# Antibody recognition of a helical DUF2312 protein

The starting design was an antibody Fv lying across the helices of a DUF2312 domain-containing protein from Microvirga.

Target sequence: MSLDVQHPRSRETSSTNTVYSPDILPRLQSLLADLADIDFACEKKLDAIERGLGDESLKRKMIARLWEYHQERRAPYVAELEELQERIRAGFD

Starting design: VH: EVQLVQSGAEVKKPGSSVKVSCKASGGAFILYGTSWVRQAPGQGLEWMGVILNFNGTANYAQKFQGRVTITADESTSTAYMELSSLRSEDTAVYYCARVQVYDFSADYWGQGTLVTVSS VL: NFMLTQPHSVSESPGKTVTISCTRSSGSYLFASVQWYQQRPGSAPTTVIYENNKRPSGVPDRFSGSIDSSSNSASLTISGLKTEDEADYYCQSYDYSLRVVVFGGGTKLTVL

All structures and binding outcomes here were computed, not measured. Binder residues carry H: (heavy) or L: (light), target residues have no prefix, and numbering is sequential along each chain.

The heavy-chain loops covered a largely hydrophobic surface including L25, L28, L32, L81 and I88. The light chain lay over W67, H70 and the acidic D39 and E50. Each design was made from the running best, and its swaps were carried forward only where stated.

## 1. L:Y29I

Isoleucine replaced L:Y29, which lay against E50 and I63 and hydrogen-bonded to E56. Computed binding hardly changed. The isoleucine found no steady partner, but L:L30 gained contact with W67 and L:F31 with I63, perhaps compensating.

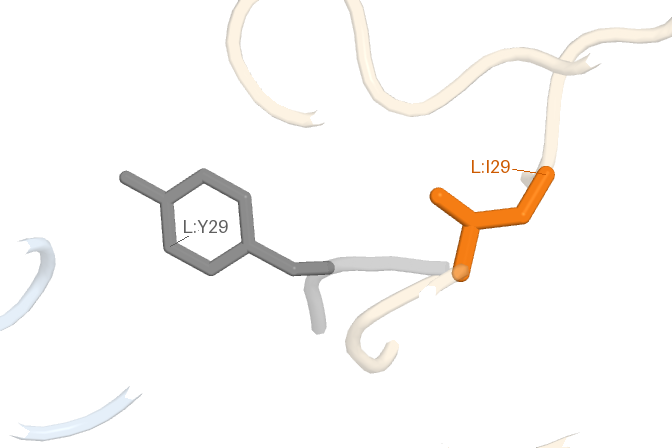
L:Y29I, with the old binder overlaid on the new pose, old side chain gray and new orange; target residues, otherwise blue, are too distant to appear. The close-ups each come from a single predicted structure, whose polar contacts are dashed; the description keeps to bonds found in a majority of the models.

## 2. H:L52M and H:Y102E

H:L52 grazed L32, while H:Y102 rested on V78 and L81. Computed binding fell sharply with these swaps. No reliable pose emerged. Glutamate may have suited that hydrophobic patch beside E82 poorly, though neither swap was tested alone.

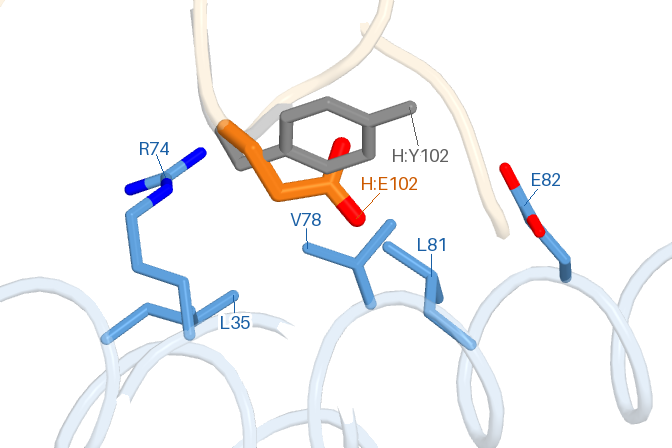
H:Y102E, overlaid on the earlier pose, with L35, R74, V78, L81 and E82.

## 3. H:I30V and L:Y29R

H:I30 touched Y20 and L25, and L:Y29 met E50, E56 and I63. This design was expected to be a stronger binder and became the running best. In a shifted pose, valine kept both contacts and arginine formed a salt bridge with D47. Charge pairing was a plausible cause, although this design did not separate the swaps.

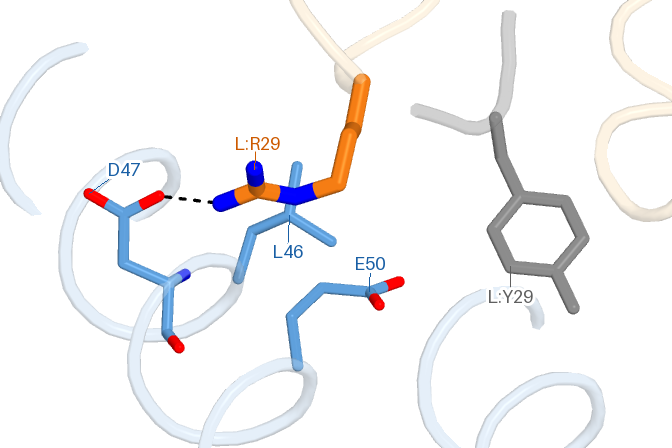
L:Y29R with L46, D47 and E50, the old binder overlaid on the new pose.

## 4. H:G33A and L:L30I

H:G33 had no steady contact, whereas L:L30 touched C42, W67 and H70. Computed binding stayed about level. Alanine remained unengaged and isoleucine kept only W67, but a shift brought L:S69 against A64, possibly offsetting the loss.

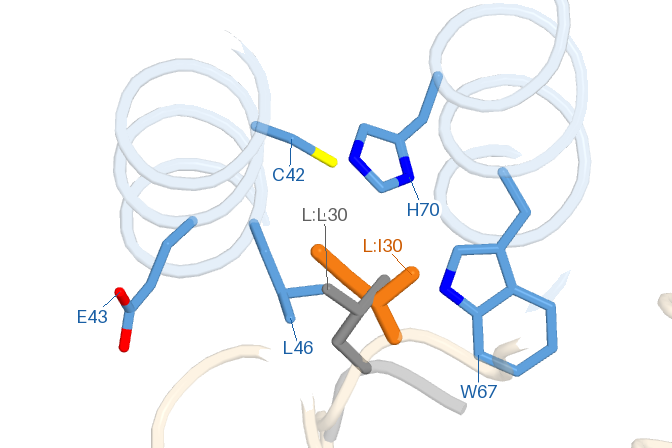
L:L30I with C42, E43, L46, W67 and H70.

## 5. H:V30I

H:V30, lying against Y20 and L25, reverted to isoleucine. The swap was expected neither to help nor to hurt. Both contacts persisted, though L:L30 left C42. Since either branched side chain served, the gain in design 3 pointed to L:Y29R.

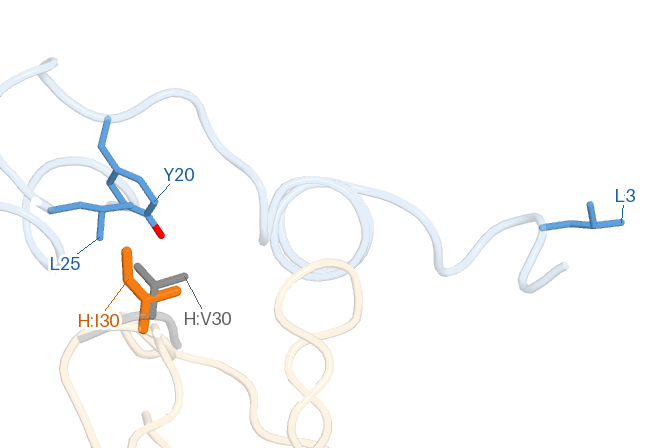
H:V30I beside target residues L3, Y20 and L25.

## 6. H:F54M and L:A32M

Methionines replaced H:F54, which covered L28, Q29 and L32, and L:A32, which brushed W67. The pair was expected to hurt. L:M32 settled against W67, but H:M54 missed L32. A flexible chain may have covered this patch less well than a ring, though either swap could have been responsible.

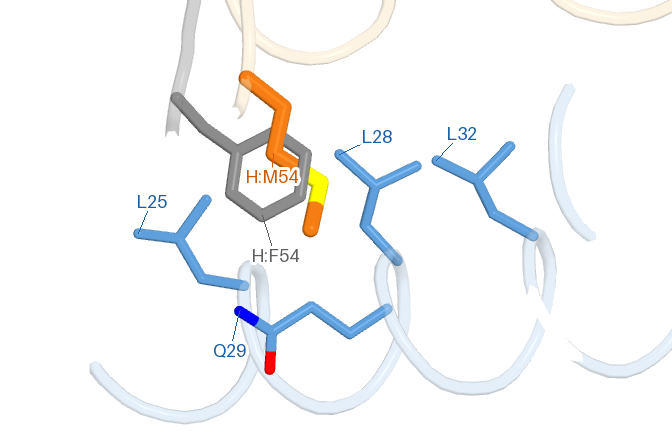
H:F54M with L25, L28, Q29 and L32.

## 7. H:L31H and H:V101W

H:L31 nestled among L84, Q85 and I88, and H:V101 touched L32. Computed binding dropped steeply. Without a dependable pose, the cause stayed uncertain: histidine may have been too polar for its site, or tryptophan too bulky.

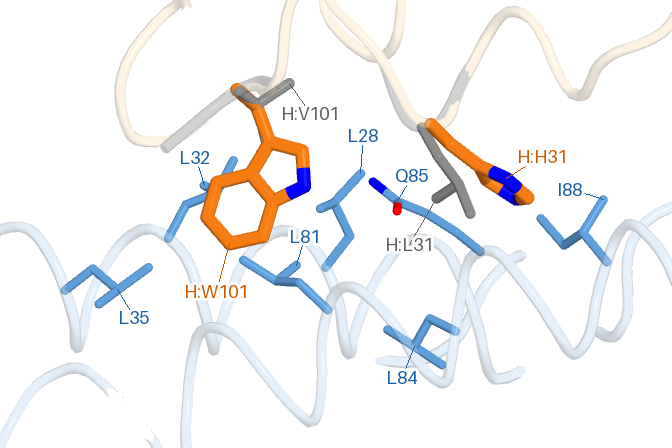
H:L31H and H:V101W, overlaid on the earlier pose, with L28, L32, L84, Q85 and I88.

## 8. H:L52R

Arginine replaced H:L52, which scarcely reached L32. This design was expected to be a weaker binder. Arginine also only grazed L32, while H:Y102 gained L35 and lost a backbone hydrogen bond to R74. Placing a charge beside hydrophobic surface may have prompted the shift.

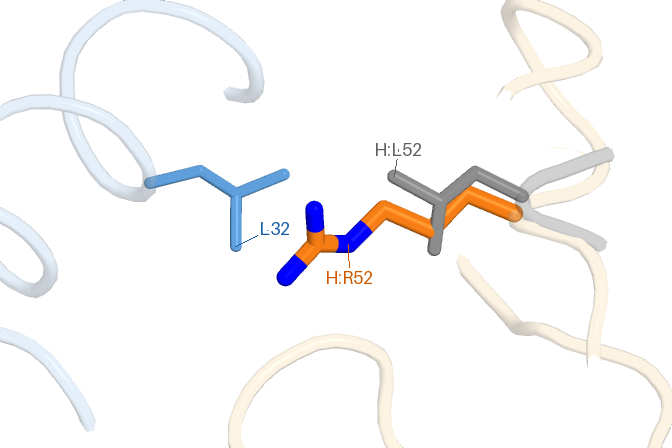
H:L52R beside L32.

## 9. L:R29F

L:R29, the salt-bridge partner of D47, became phenylalanine. Computed binding went down. The ring made no steady contact, and the shifted pose lost the H:Y102 bond to R74 and the L:Y96 contact with H70. L:F31 regained C42 and L46, apparently too little to replace a positive charge facing an acidic patch.

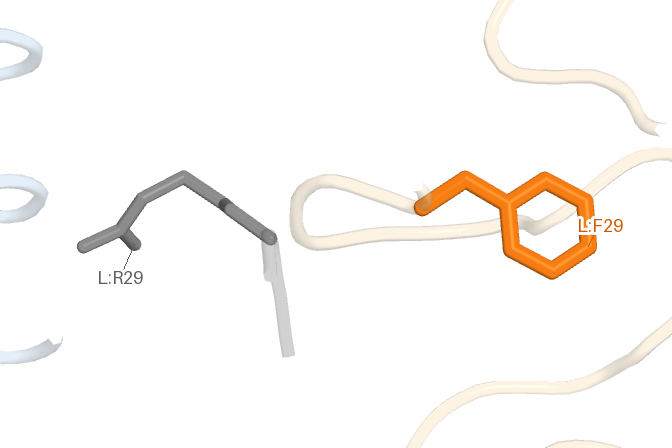
L:R29F, the old binder overlaid on the new pose, with no target residue near enough to draw.

## 10. H:V101L

H:V101, in contact with L32, grew by one carbon to leucine. Computed binding went up, making this the running best. As the pose adjusted, leucine touched both L28 and L32, suggesting that its longer reach fitted the hydrophobic surface better.

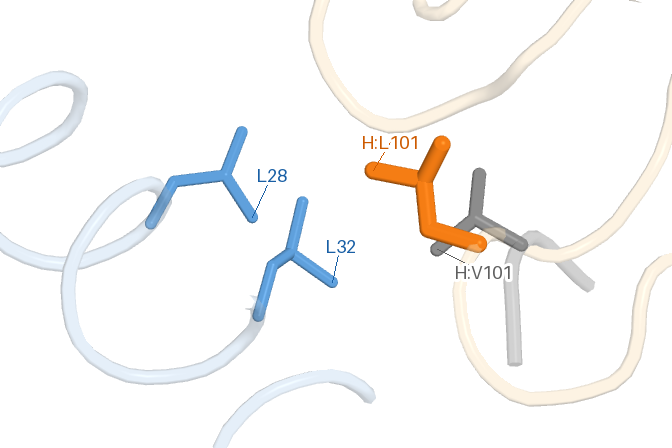
H:V101L with L28 and L32.

## 11. L:S57V and L:Y96E

L:S57 had no steady partner, while L:Y96 lay against D39 and H70. The design was expected to be a far weaker binder. It adopted a different pose in which neither new residue held a contact. Losing the ring and placing an acid near D39 seemed the likelier cause, although the swaps came together.

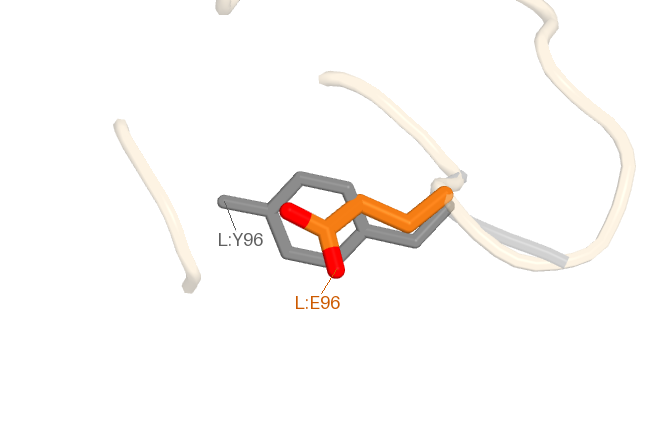
L:Y96E, the old binder overlaid on the new pose, with no target residue in drawing range.

## 12. H:G26F and H:D103Y

Aromatic residues replaced H:G26, which lacked steady contacts, and H:D103, which skimmed R74. Together they were expected to hurt. Tyrosine lay against R74 and hydrogen-bonded to it, while phenylalanine stayed unengaged. A shift drew H:L101 off L28 and put H:R98 near the likewise positive R89, perhaps outweighing the added contacts.

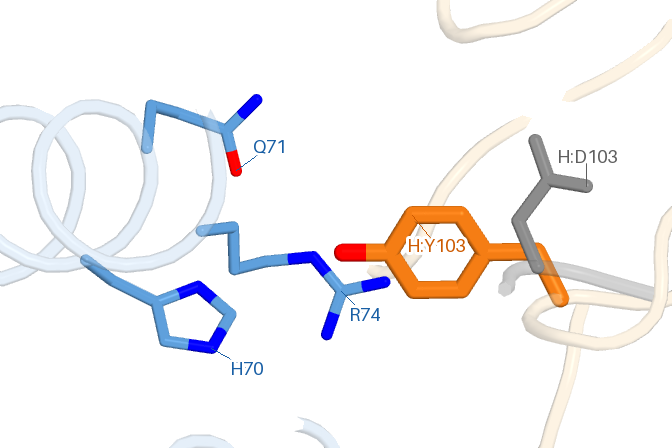
H:D103Y with H70, Q71 and R74.

## 13. H:F54L and L:S97R

H:F54 spanned L25, L28, Q29 and L32, and L:S97 just reached E43. Computed binding declined. Arginine touched L46 and formed salt bridges with D47 and E50, but leucine lost L25 and L32. As in design 6, removing the ring may have cost more than the accompanying swap supplied.

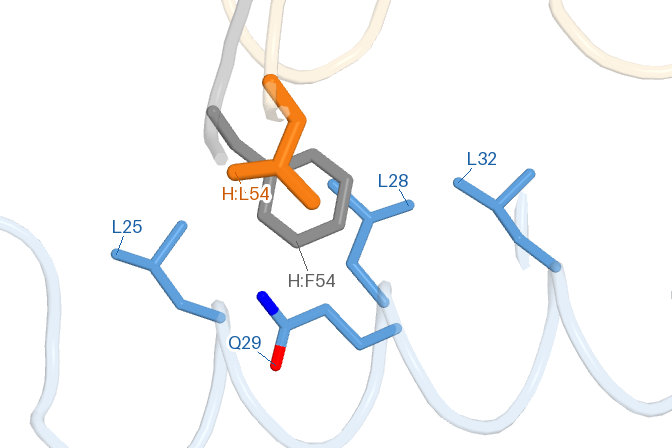
H:F54L with L25, L28, Q29 and L32.

## 14. H:Y102I and L:S57V

H:Y102 covered V78 and L81 and hydrogen-bonded to E82 and, through a backbone bond, R74; L:S57 was unengaged. The swaps were expected to give a weaker binder. Isoleucine touched only L35, valine found no partner, and H:N55 lost its hydrogen bond to Q29. Losing tyrosine's combined packing and polar contacts was the probable, though unisolated, cause.

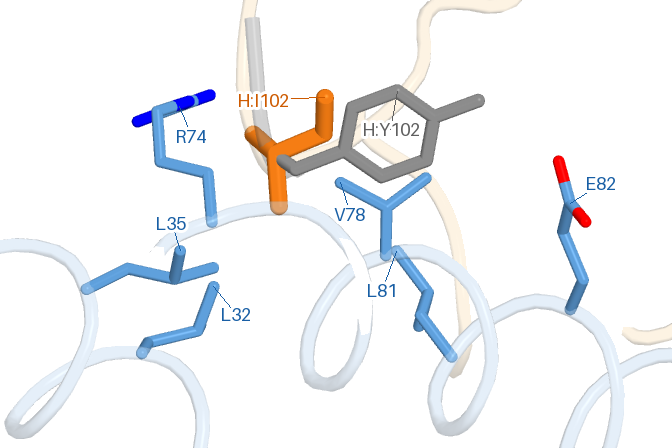
H:Y102I with L35, R74, V78, L81 and E82.

## 15. H:Y32N and L:S97L

H:Y32 leaned on Q85, and L:S97 lightly touched E43. Computed binding went down with this pair. Leucine met E43, but asparagine hardly reached Q85, and hydrogen bonds from H:N55 to Q29 and L:S28 to E50 disappeared. Either reduced cover of Q85 or a nonpolar group beside an acid could have contributed.

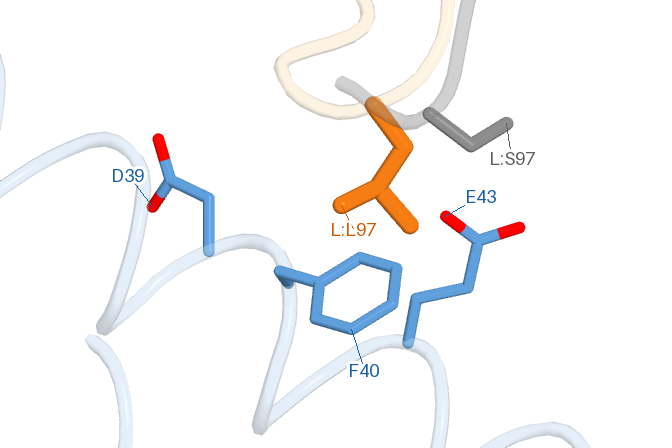
L:S97L with D39, F40 and E43.

## 16. H:V30I and L:F31L

H:V30 touched Y20 and L25, while L:F31 sat among C42, L46, W67 and H70. The swaps were expected to help, and both entered the running best. Isoleucine kept only Y20 and leucine merely brushed W67, but L:R29 gained L46 and a salt bridge with E43, and H:Y102 settled against E82. Because H:V30I had been neutral earlier, the smaller L:L31 may have allowed better seating, though it was never tested alone.

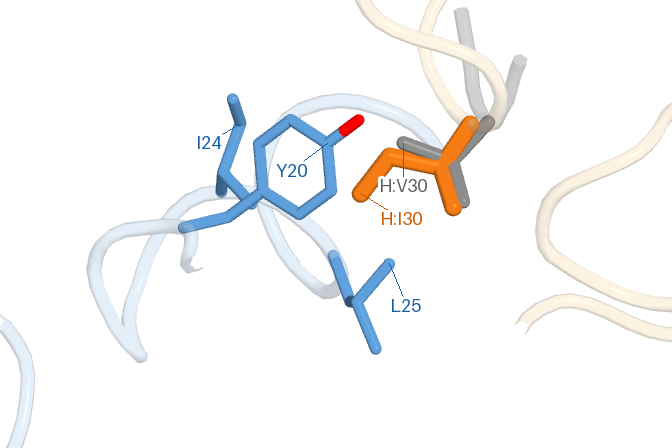
H:V30I with Y20, I24 and L25.

## What the predictions favored

Design 16 was the best overall, with a confidently modelled interface, and was expected to be a far stronger binder than the start. Its net swaps were H:V101L, L:Y29R and L:F31L.

Final design: VH: EVQLVQSGAEVKKPGSSVKVSCKASGGAFILYGTSWVRQAPGQGLEWMGVILNFNGTANYAQKFQGRVTITADESTSTAYMELSSLRSEDTAVYYCARVQLYDFSADYWGQGTLVTVSS VL: NFMLTQPHSVSESPGKTVTISCTRSSGSRLLASVQWYQQRPGSAPTTVIYENNKRPSGVPDRFSGSIDSSSNSASLTISGLKTEDEADYYCQSYDYSLRVVVFGGGTKLTVL

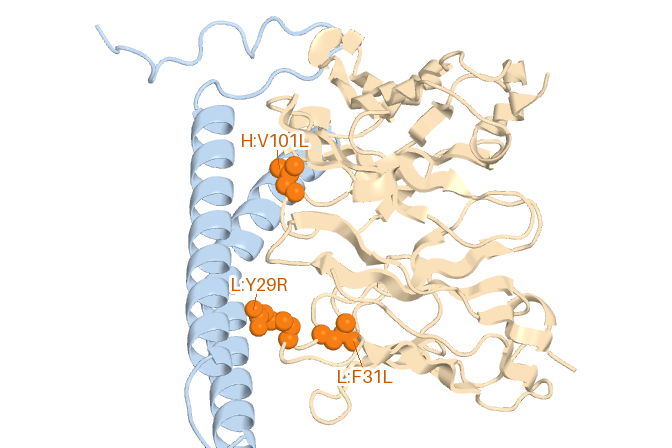
The final complex, target pale blue and binder pale orange, with side chains that differ from the start as orange spheres.

On the heavy chain, the predictions favored hydrophobic cover: H:L31 against L84 and I88, aromatic H:F54 across L25, L28 and L32, and H:L101 on L32. H:Y102 supplied a ring for V78 and L81 plus a hydrogen bond to E82, while H:Y32 and H:Q100 held Q85. Either valine or isoleucine served at H:30.

On the light chain, they favored positive L:R29 facing E43, D47 and E50, with L:L30 and aromatic L:Y96 around W67. L:R99 paired with D39, and L:31 needed no ring.

The predictions argued against arginine at H:52 and against removing the charge at L:29. Paired swaps, less conclusively, warned against acids at H:102 or L:96, losing the rings at H:32, H:54 or H:102, and combining histidine at H:31 with tryptophan at H:101. Added contacts, even salt bridges, did not ensure stronger computed binding when established packing was lost.